Interviewer: What is the target, and where does the binder sit on it?

Designer: The target is transaldolase, an enzyme of the pentose phosphate pathway. A 71-residue minibinder lies against a patch of its helices and the neighbouring loops and strand. All structures and outcomes here are computed predictions, judged at the interface, and none is measured.

Interviewer: The target sequence is: MKIFLDTCDIDTIKRYHEIGFVDGITTNPSIIAYSGLSIFQAVRTICEIIKTSISVEVISAGIEEMIEEAIEYRKLGEQVTIKLPLTTEGLIVCKKLSSKGISVNMTLCFSPSQAILAARMGADYVSPFIGRLDDIGQSGLKLIADICEIYSNYPSIKTQIIAASVRNNEHFIESAKLGVDIATISPNLLNNLINHDLTKKGLEIFMNDWKNSRQN

The starting binder is: SEEERDRERAAADLALLRELKRQLAEARASGDGAAAERILRQIFRTGARLRRLYRRHPGRNKGSPWAGRDL

Predicted starting complex, target first:
Amino acid sequence: MKIFLDTCDIDTIKRYHEIGFVDGITTNPSIIAYSGLSIFQAVRTICEIIKTSISVEVISAGIEEMIEEAIEYRKLGEQVTIKLPLTTEGLIVCKKLSSKGISVNMTLCFSPSQAILAARMGADYVSPFIGRLDDIGQSGLKLIADICEIYSNYPSIKTQIIAASVRNNEHFIESAKLGVDIATISPNLLNNLINHDLTKKGLEIFMNDWKNSRQN
Amino acid sequence: SEEERDRERAAADLALLRELKRQLAEARASGDGAAAERILRQIFRTGARLRRLYRRHPGRNKGSPWAGRDL
Repeated sequence: MKIFLDTCDIDTIKRYHEIGFVDGITTNPSIIAYSGLSIFQAVRTICEIIKTSISVEVISAGIEEMIEEAIEYRKLGEQVTIKLPLTTEGLIVCKKLSSKGISVNMTLCFSPSQAILAARMGADYVSPFIGRLDDIGQSGLKLIADICEIYSNYPSIKTQIIAASVRNNEHFIESAKLGVDIATISPNLLNNLINHDLTKKGLEIFMNDWKNSRQN
Repeated sequence: SEEERDRERAAADLALLRELKRQLAEARASGDGAAAERILRQIFRTGARLRRLYRRHPGRNKGSPWAGRDL
């Protein structure tokens, strides 16, 4: 399972990229708004660091405006993947951009039917959201499982599954067990996945034992 | 060749997927929910691996070994 990092923080991207933890980047309007950067500033800088997929979400509402916005973002780098919402307009734009060889990530996926339609329109990625379904008492992991089952019947589907709205270790591990292609996660979650209290405690015990055993 | 090895892997995964789907039907018929869940996870991983092999060889021509049935 590949790991995408869901952030636009440049220092964080550089650090995890240098370690080798980053297979791609996803952004969204909320992340960019919180950062204080312009969309173009953030994406241009990330493109200098990351040569794999960088997802950038269009914010325009109309079909032609969405296409125009997508083309402008694509000028920033060929690795730019255009994020489109799973709406009628987003699906129409997905088909158009896909026919031009432009990589598309269909986001805000909450149902298996949406994932089928994204694949039919030629999306490179579909991003089912786990945590937001959990918030309304539905199983987000069930959505992932249903998409995996459906896609298993059609080997020629190019669309990769990005587990999104990944809130915790359970979401991450269960998505990996289901065989999804990618999980996109926050830097805070990635840090939590690395760290374990018993690892830290074990290191402290070993270092203290070594320090107290100093040969004199 | 690497494409020949990938075709052999894909043929093996297609055969495995067919067998796993047969086992799933048996597990569901017997009401063995735990077995059914375990087999589904194997189907998902096998399907994902198979789609990765197909993505390496984007032959959409009729008669290509990488042409698949449409969604």

Imagine a mutant that differs only by L40F, in the binder's second helix. How does its affinity compare?

Designer: Predicted affinity is far lower. L40 only grazes the target's E149, and with phenylalanine there the binder has no reliable placement. The larger ring may be hard to accommodate in this sequence, though no contacts show why. The starting binder remains the working design.

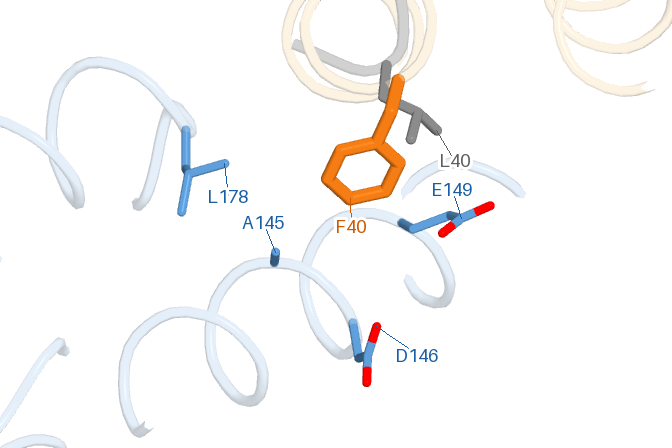
L40F is shown near target A145, D146, E149 and L178, with the old side chain gray, the new one orange and target residues blue. Each close-up shows one of several predicted models, with close polar atoms joined by dashes; only those that persist from model to model count as bonds in the text.

Interviewer: Does F44T, a turn along that helix, lose affinity?

Designer: No, it is predicted to gain a great deal. F44 lies against target A145, C148, E149 and L178. Threonine keeps C148 and L178 and adds a hydrogen bond to the L178 backbone. Binder L17 also reaches target S152, and binder A48 meets target G179, which suggests that a small polar residue lets the binder settle closer. F44T joins the working design.

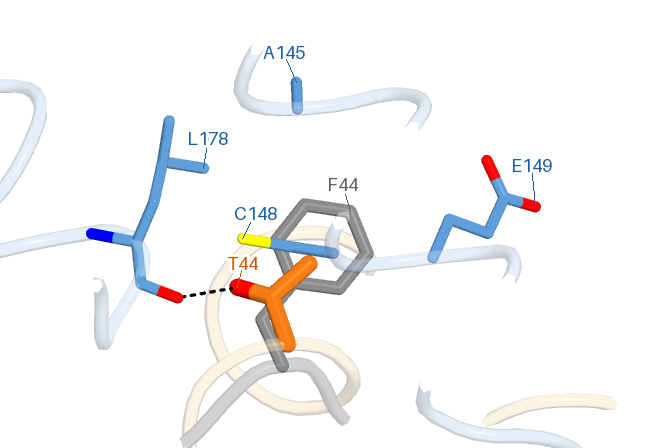
F44T is shown with target A145, C148, E149 and L178.

Interviewer: How would you tag R41Y, in the same helix: better, worse or tie?

Designer: Better, by prediction. Arginine forms a salt bridge with target E174 but sits near the like charge of K177. Tyrosine hydrogen-bonds to E174 and rests against K177 and L178, plausibly relieving repulsion while adding packing. Binder R45 gains a hydrogen bond to the target's K177 backbone, although binder L17 leaves S152. R41Y is carried forward.

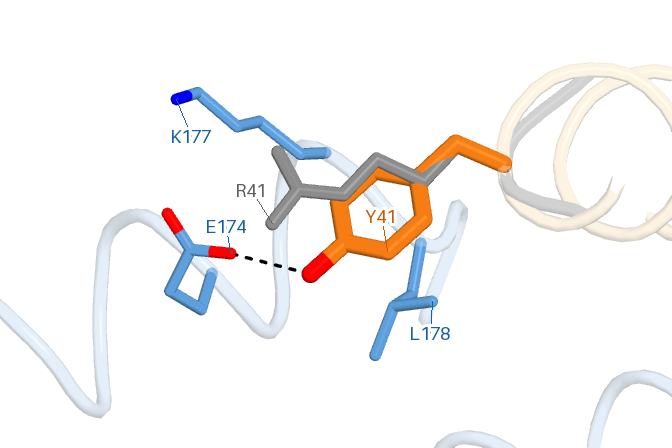
R41Y is shown with target E174, K177 and L178.

Interviewer: Suppose the working design takes R28Y, in the first helix. What happens to affinity?

Designer: It is expected to fall. R28 forms a salt bridge with target E149, whereas the uncharged tyrosine finds no lasting partner. Binder T44 picks up contact with E149, apparently without making up the difference. R28 stays.

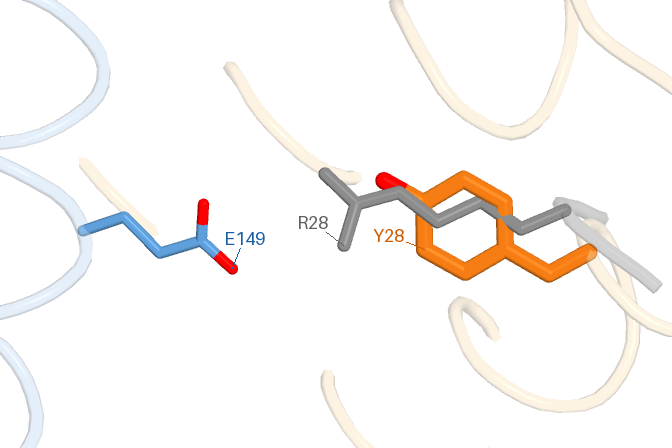
R28Y is shown with target E149.

Interviewer: Does Y41R/Y54F, both in the second helix, lose affinity?

Designer: Yes, predicted affinity drops. Arginine regains its salt bridge to target E174, along with its unfavorable closeness to K177. Phenylalanine at 54 covers target P155 and S156 just as tyrosine does. The earlier comparison at 41 makes the reversal the likelier cause, but Y54F is not tested alone. Neither is kept.

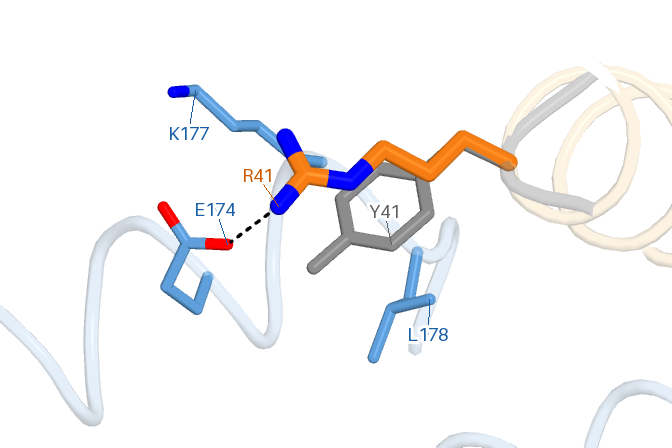
Y41R is shown with target E174, K177 and L178.

Interviewer: Is A48I, midway along the second helix, better, worse or a tie?

Designer: Much worse in the prediction. Alanine's methyl group sits against target G179, and the isoleucine mutant finds no dependable binding position. Glycine allows a very close approach, so a bulky branched side chain probably has no room. A48 stays.

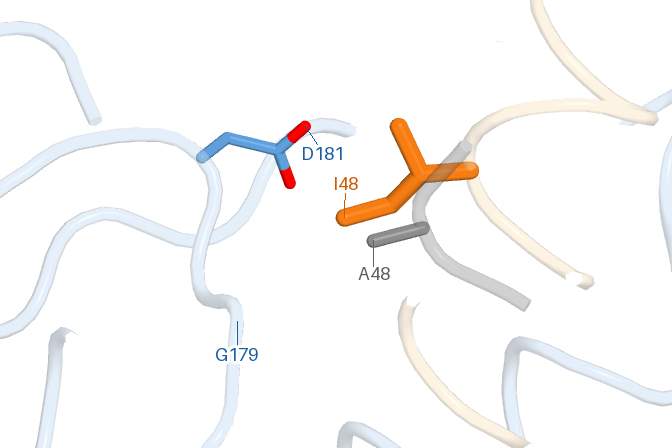
A48I is shown with target G179 and D181.

Interviewer: Picture L50Y, further along that helix, as the only change. How does affinity compare?

Designer: It is computed to be far lower. Both side chains touch target P155, but binder R45 loses its bond to the K177 backbone and binder R69 loses contact with target Y154. The larger ring may shift the binder, although the local contact does not explain so large a loss. L50 stays.

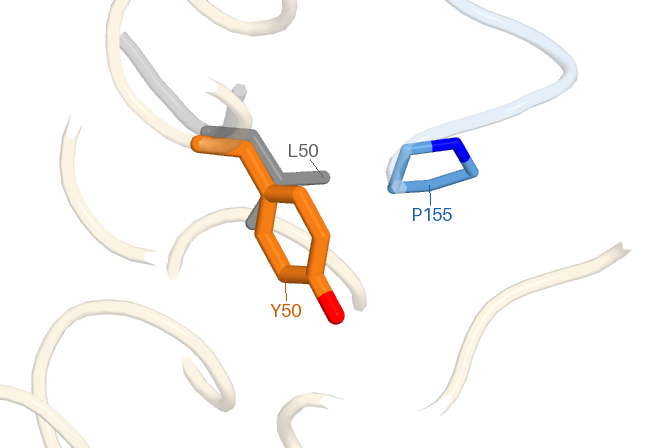
L50Y is shown with target P155.

Interviewer: Does Y41V cost affinity?

Designer: Yes, a loss is predicted. Valine hardly reaches target K177 and L178 and cannot make tyrosine's hydrogen bond to E174. Binder L71 gains contact with target A119, but reach and a polar tip at 41 seem to matter more. Y41 stays.

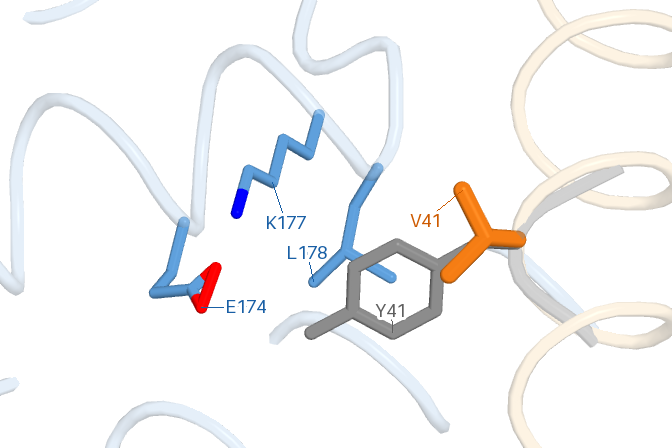
Y41V is shown with target E174, K177 and L178.

Interviewer: Better, worse or tie for L50I/D70S, which changes the second helix and the terminal loop?

Designer: A predicted tie. Isoleucine, the same size as leucine, keeps the contact with target P155. D70 only brushes target Y154, and serine brushes Y154 and S156. Binder R51 gains target I157, while binder Y54 loses S156 and binder R69 loses its bond to the target's N153 backbone. These shifts may offset one another. The working design is unchanged.

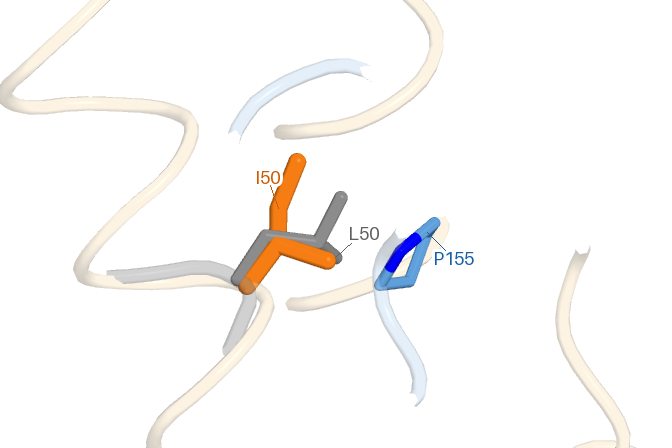
L50I is shown with target P155.

Interviewer: Imagine D70N alone. Where does affinity end up?

Designer: About where it is, as modelled. Asparagine removes the negative charge but only skims target Y154 and S156, much as aspartate skims Y154. This loop position seems to contribute little, and D70 stays.

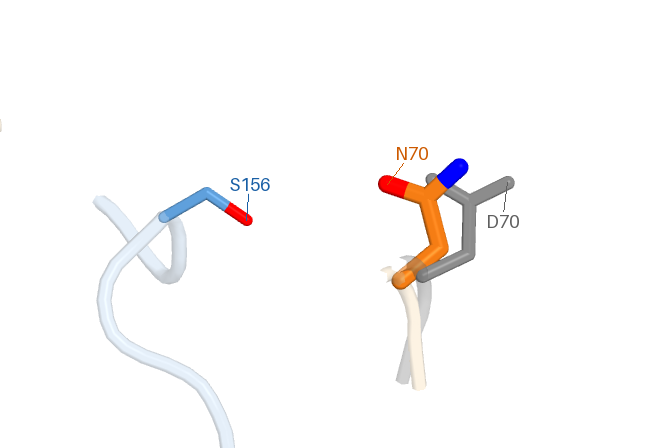
D70N is shown with target S156.

Interviewer: Does R55K, late in the second helix, lose affinity?

Designer: Yes, it is predicted to bind more weakly. Arginine lies along target K158 and Q160 and forms a salt bridge with D181. Lysine retains only a glancing contact with Q160. Binder R51 also loses its bond to the target's Y151 backbone, though it gains I157. Positive charge alone appears insufficient without arginine's longer reach and broad tip. R55 stays.

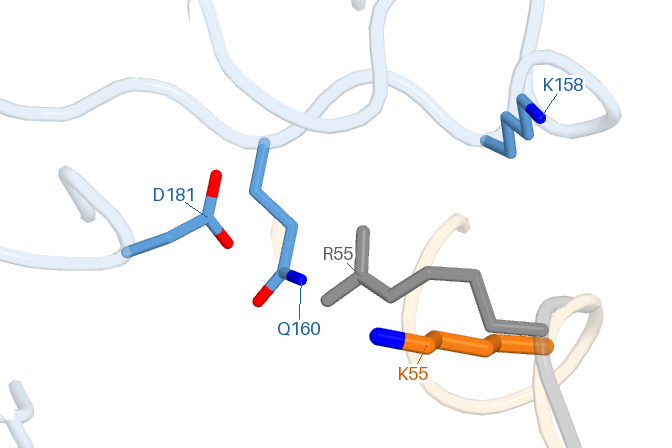
R55K is shown with target K158, Q160 and D181.

Interviewer: Which tag fits R51E, a turn earlier: better, worse or tie?

Designer: Worse, by a large predicted margin. R51 hydrogen-bonds to the backbone of target Y151 and lies against Y151 and P155. With glutamate, no convincing complex emerges. That side chain is shorter, cannot donate the bond and may be repelled by the target's nearby D181. R51 stays.

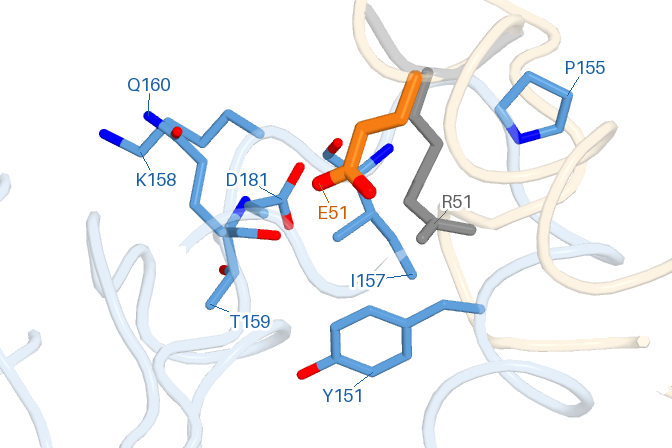
R51E, laid onto the working design's pose, is shown with target residues including Y151, P155, I157 and D181.

Interviewer: Consider K21S/R69M, in the first helix and terminal loop. How does its affinity compare?

Designer: It is predicted to be far lower. In the working design, K21 hydrogen-bonds to target S152 and N153, while R69 bonds to the N153 backbone and touches Y154. The mutant cannot be placed reliably. Serine may be too short, and methionine lacks arginine's hydrogen-bond donors, but their effects cannot be separated. Neither is kept.

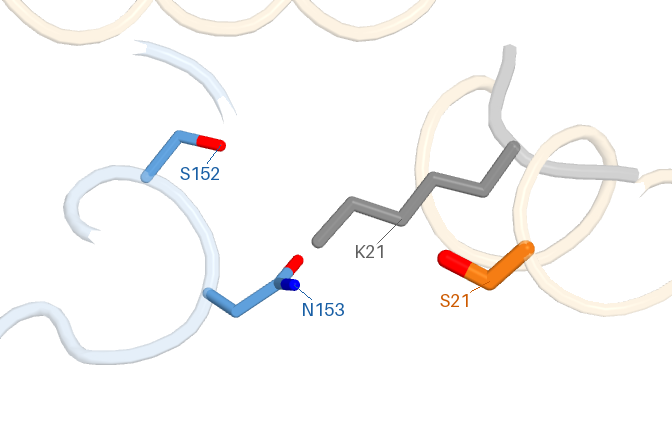
K21S is shown with target S152 and N153.

Interviewer: Does T44V give up affinity?

Designer: Yes, the predicted loss is large. Valine has nearly threonine's shape, with a methyl in place of the hydroxyl. It touches target C148, E149 and L178, but the hydrogen bond to the L178 backbone is gone. Binder R45 also loses its bond to target K177, and binder R55 its contact with K158. Since phenylalanine and valine both fare far worse than threonine, the hydroxyl probably matters beyond small size. T44 stays.

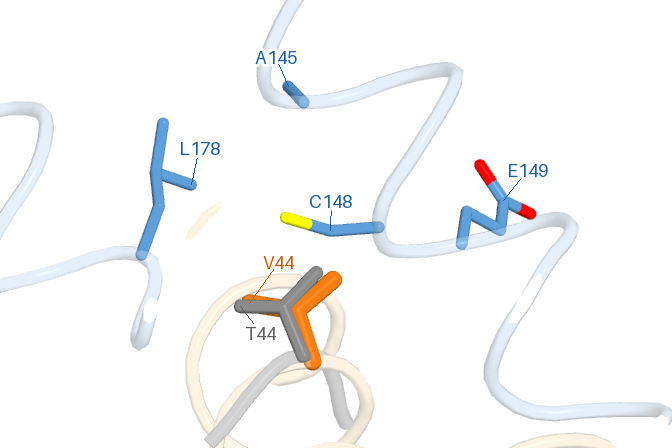
T44V is shown with target A145, C148, E149 and L178.

Interviewer: And L40F/L71F, in the second helix and at the binder's last residue: better, worse or tie?

Designer: Better, as computed. L40 touches target E149, and F40 extends to A145 and L178. F71 keeps leucine's contacts with target I116, R120, Y154 and I157, plus the hydrogen bond from its own backbone to R120, and adds A119. Binder R51 gains target I157. The wider packing seems to outweigh the loss of binder K21's bond to S152, R28's salt bridge to E149 and R69's contact with Y154. Both substitutions enter the working design.

Interviewer: How does that square with L40F in the starting binder?

Designer: F40 now has T44 and Y41 as neighbours, and removing the bulky F44 may have made room for it. L71F arrives with it, however, so neither substitution can take the credit alone.

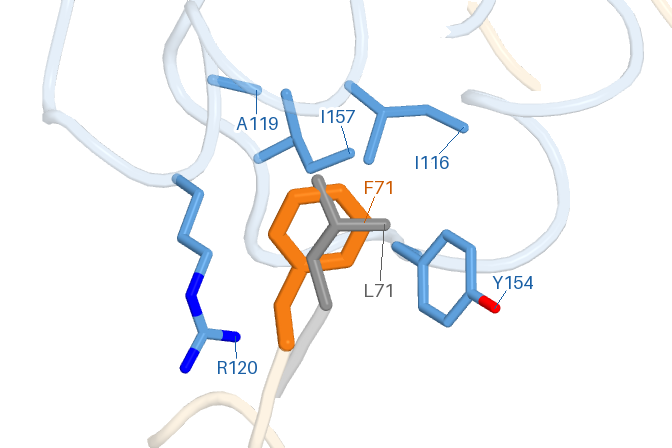
L71F is shown with target I116, A119, R120, Y154 and I157.

Interviewer: Does R45Q, in the second helix, lose affinity?

Designer: No, predicted affinity is preserved. Arginine leans on target K177 and hydrogen-bonds to its backbone. Glutamine keeps that bond, suggesting that a neutral donor serves about as well as a charged one. With no clear gain, R45 stays.

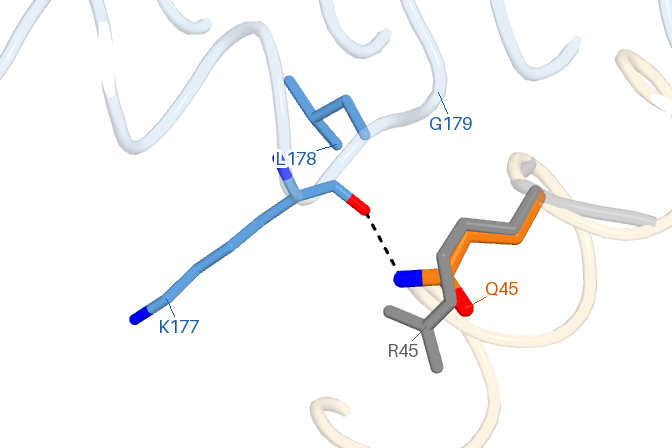
R45Q is shown with target K177, L178 and G179.

Interviewer: Imagine the working design with only R51Y changed. How does affinity compare?

Designer: It is expected to be far lower. R51 now fits against target Y151, P155 and I157 while bonding to the Y151 backbone, and the tyrosine mutant has no trustworthy placement. With glutamate also faring badly, this spot seems to need arginine's long, flexible chain and hydrogen-bonding tip. R51 stays.

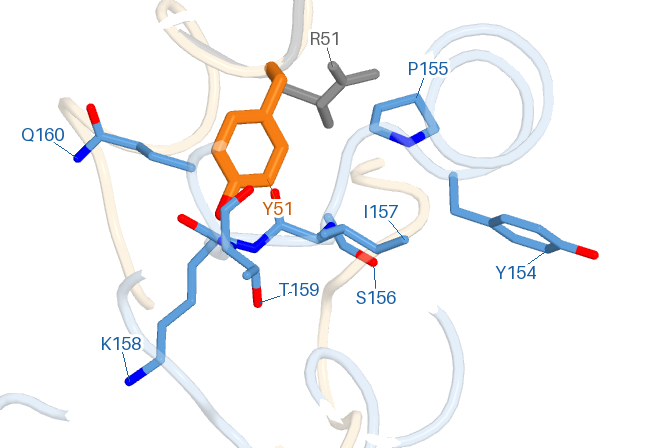
R51Y, laid onto the working design's pose, is shown with target Y154 through Q160.

Interviewer: Which design comes out best overall?

Designer: The one carrying L40F/R41Y/F44T/L71F, which is predicted to bind far better than the start and has a confidently modelled interface. Its sequence is: SEEERDRERAAADLALLRELKRQLAEARASGDGAAAERIFYQITRTGARLRRLYRRHPGRNKGSPWAGRDF

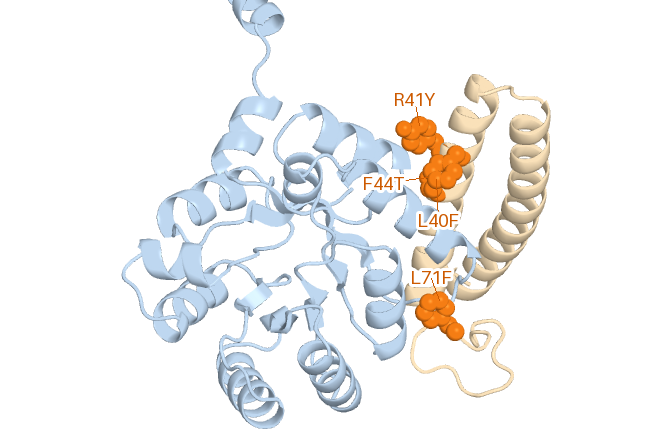
The final complex is shown with the target pale blue, the binder pale orange and the side chains that differ from the start as orange spheres.

Interviewer: So what does this target want from a binder?

Designer: The predictions favor an interface carried mainly by the binder's second helix, with hydrogen bonds to exposed target backbone. That means threonine at 44 for target L178, arginine at 51 for Y151, and a donor such as arginine or glutamine at 45 for K177. They also favor tyrosine at 41 beside the target's oppositely charged E174 and K177, a small alanine at 48 against G179, and arginine at 55 for D181.

Around that core, they favor leucine or isoleucine at 50 against target P155, which binder Y54 also covers, and phenylalanines at 40 and 71 as a pair. Binder K21 and R69 are best not replaced together, and arginine is preferred to tyrosine at 28, although its salt bridge is absent from the final complex. Position 70 tolerates small polar alternatives.

The changes to avoid, by these predictions, are added bulk at 48 or 50, a nonpolar side chain at 44, a short nonpolar or positively charged one at 41, and giving up arginine at 51 or 55, where even lysine at 55 falls short.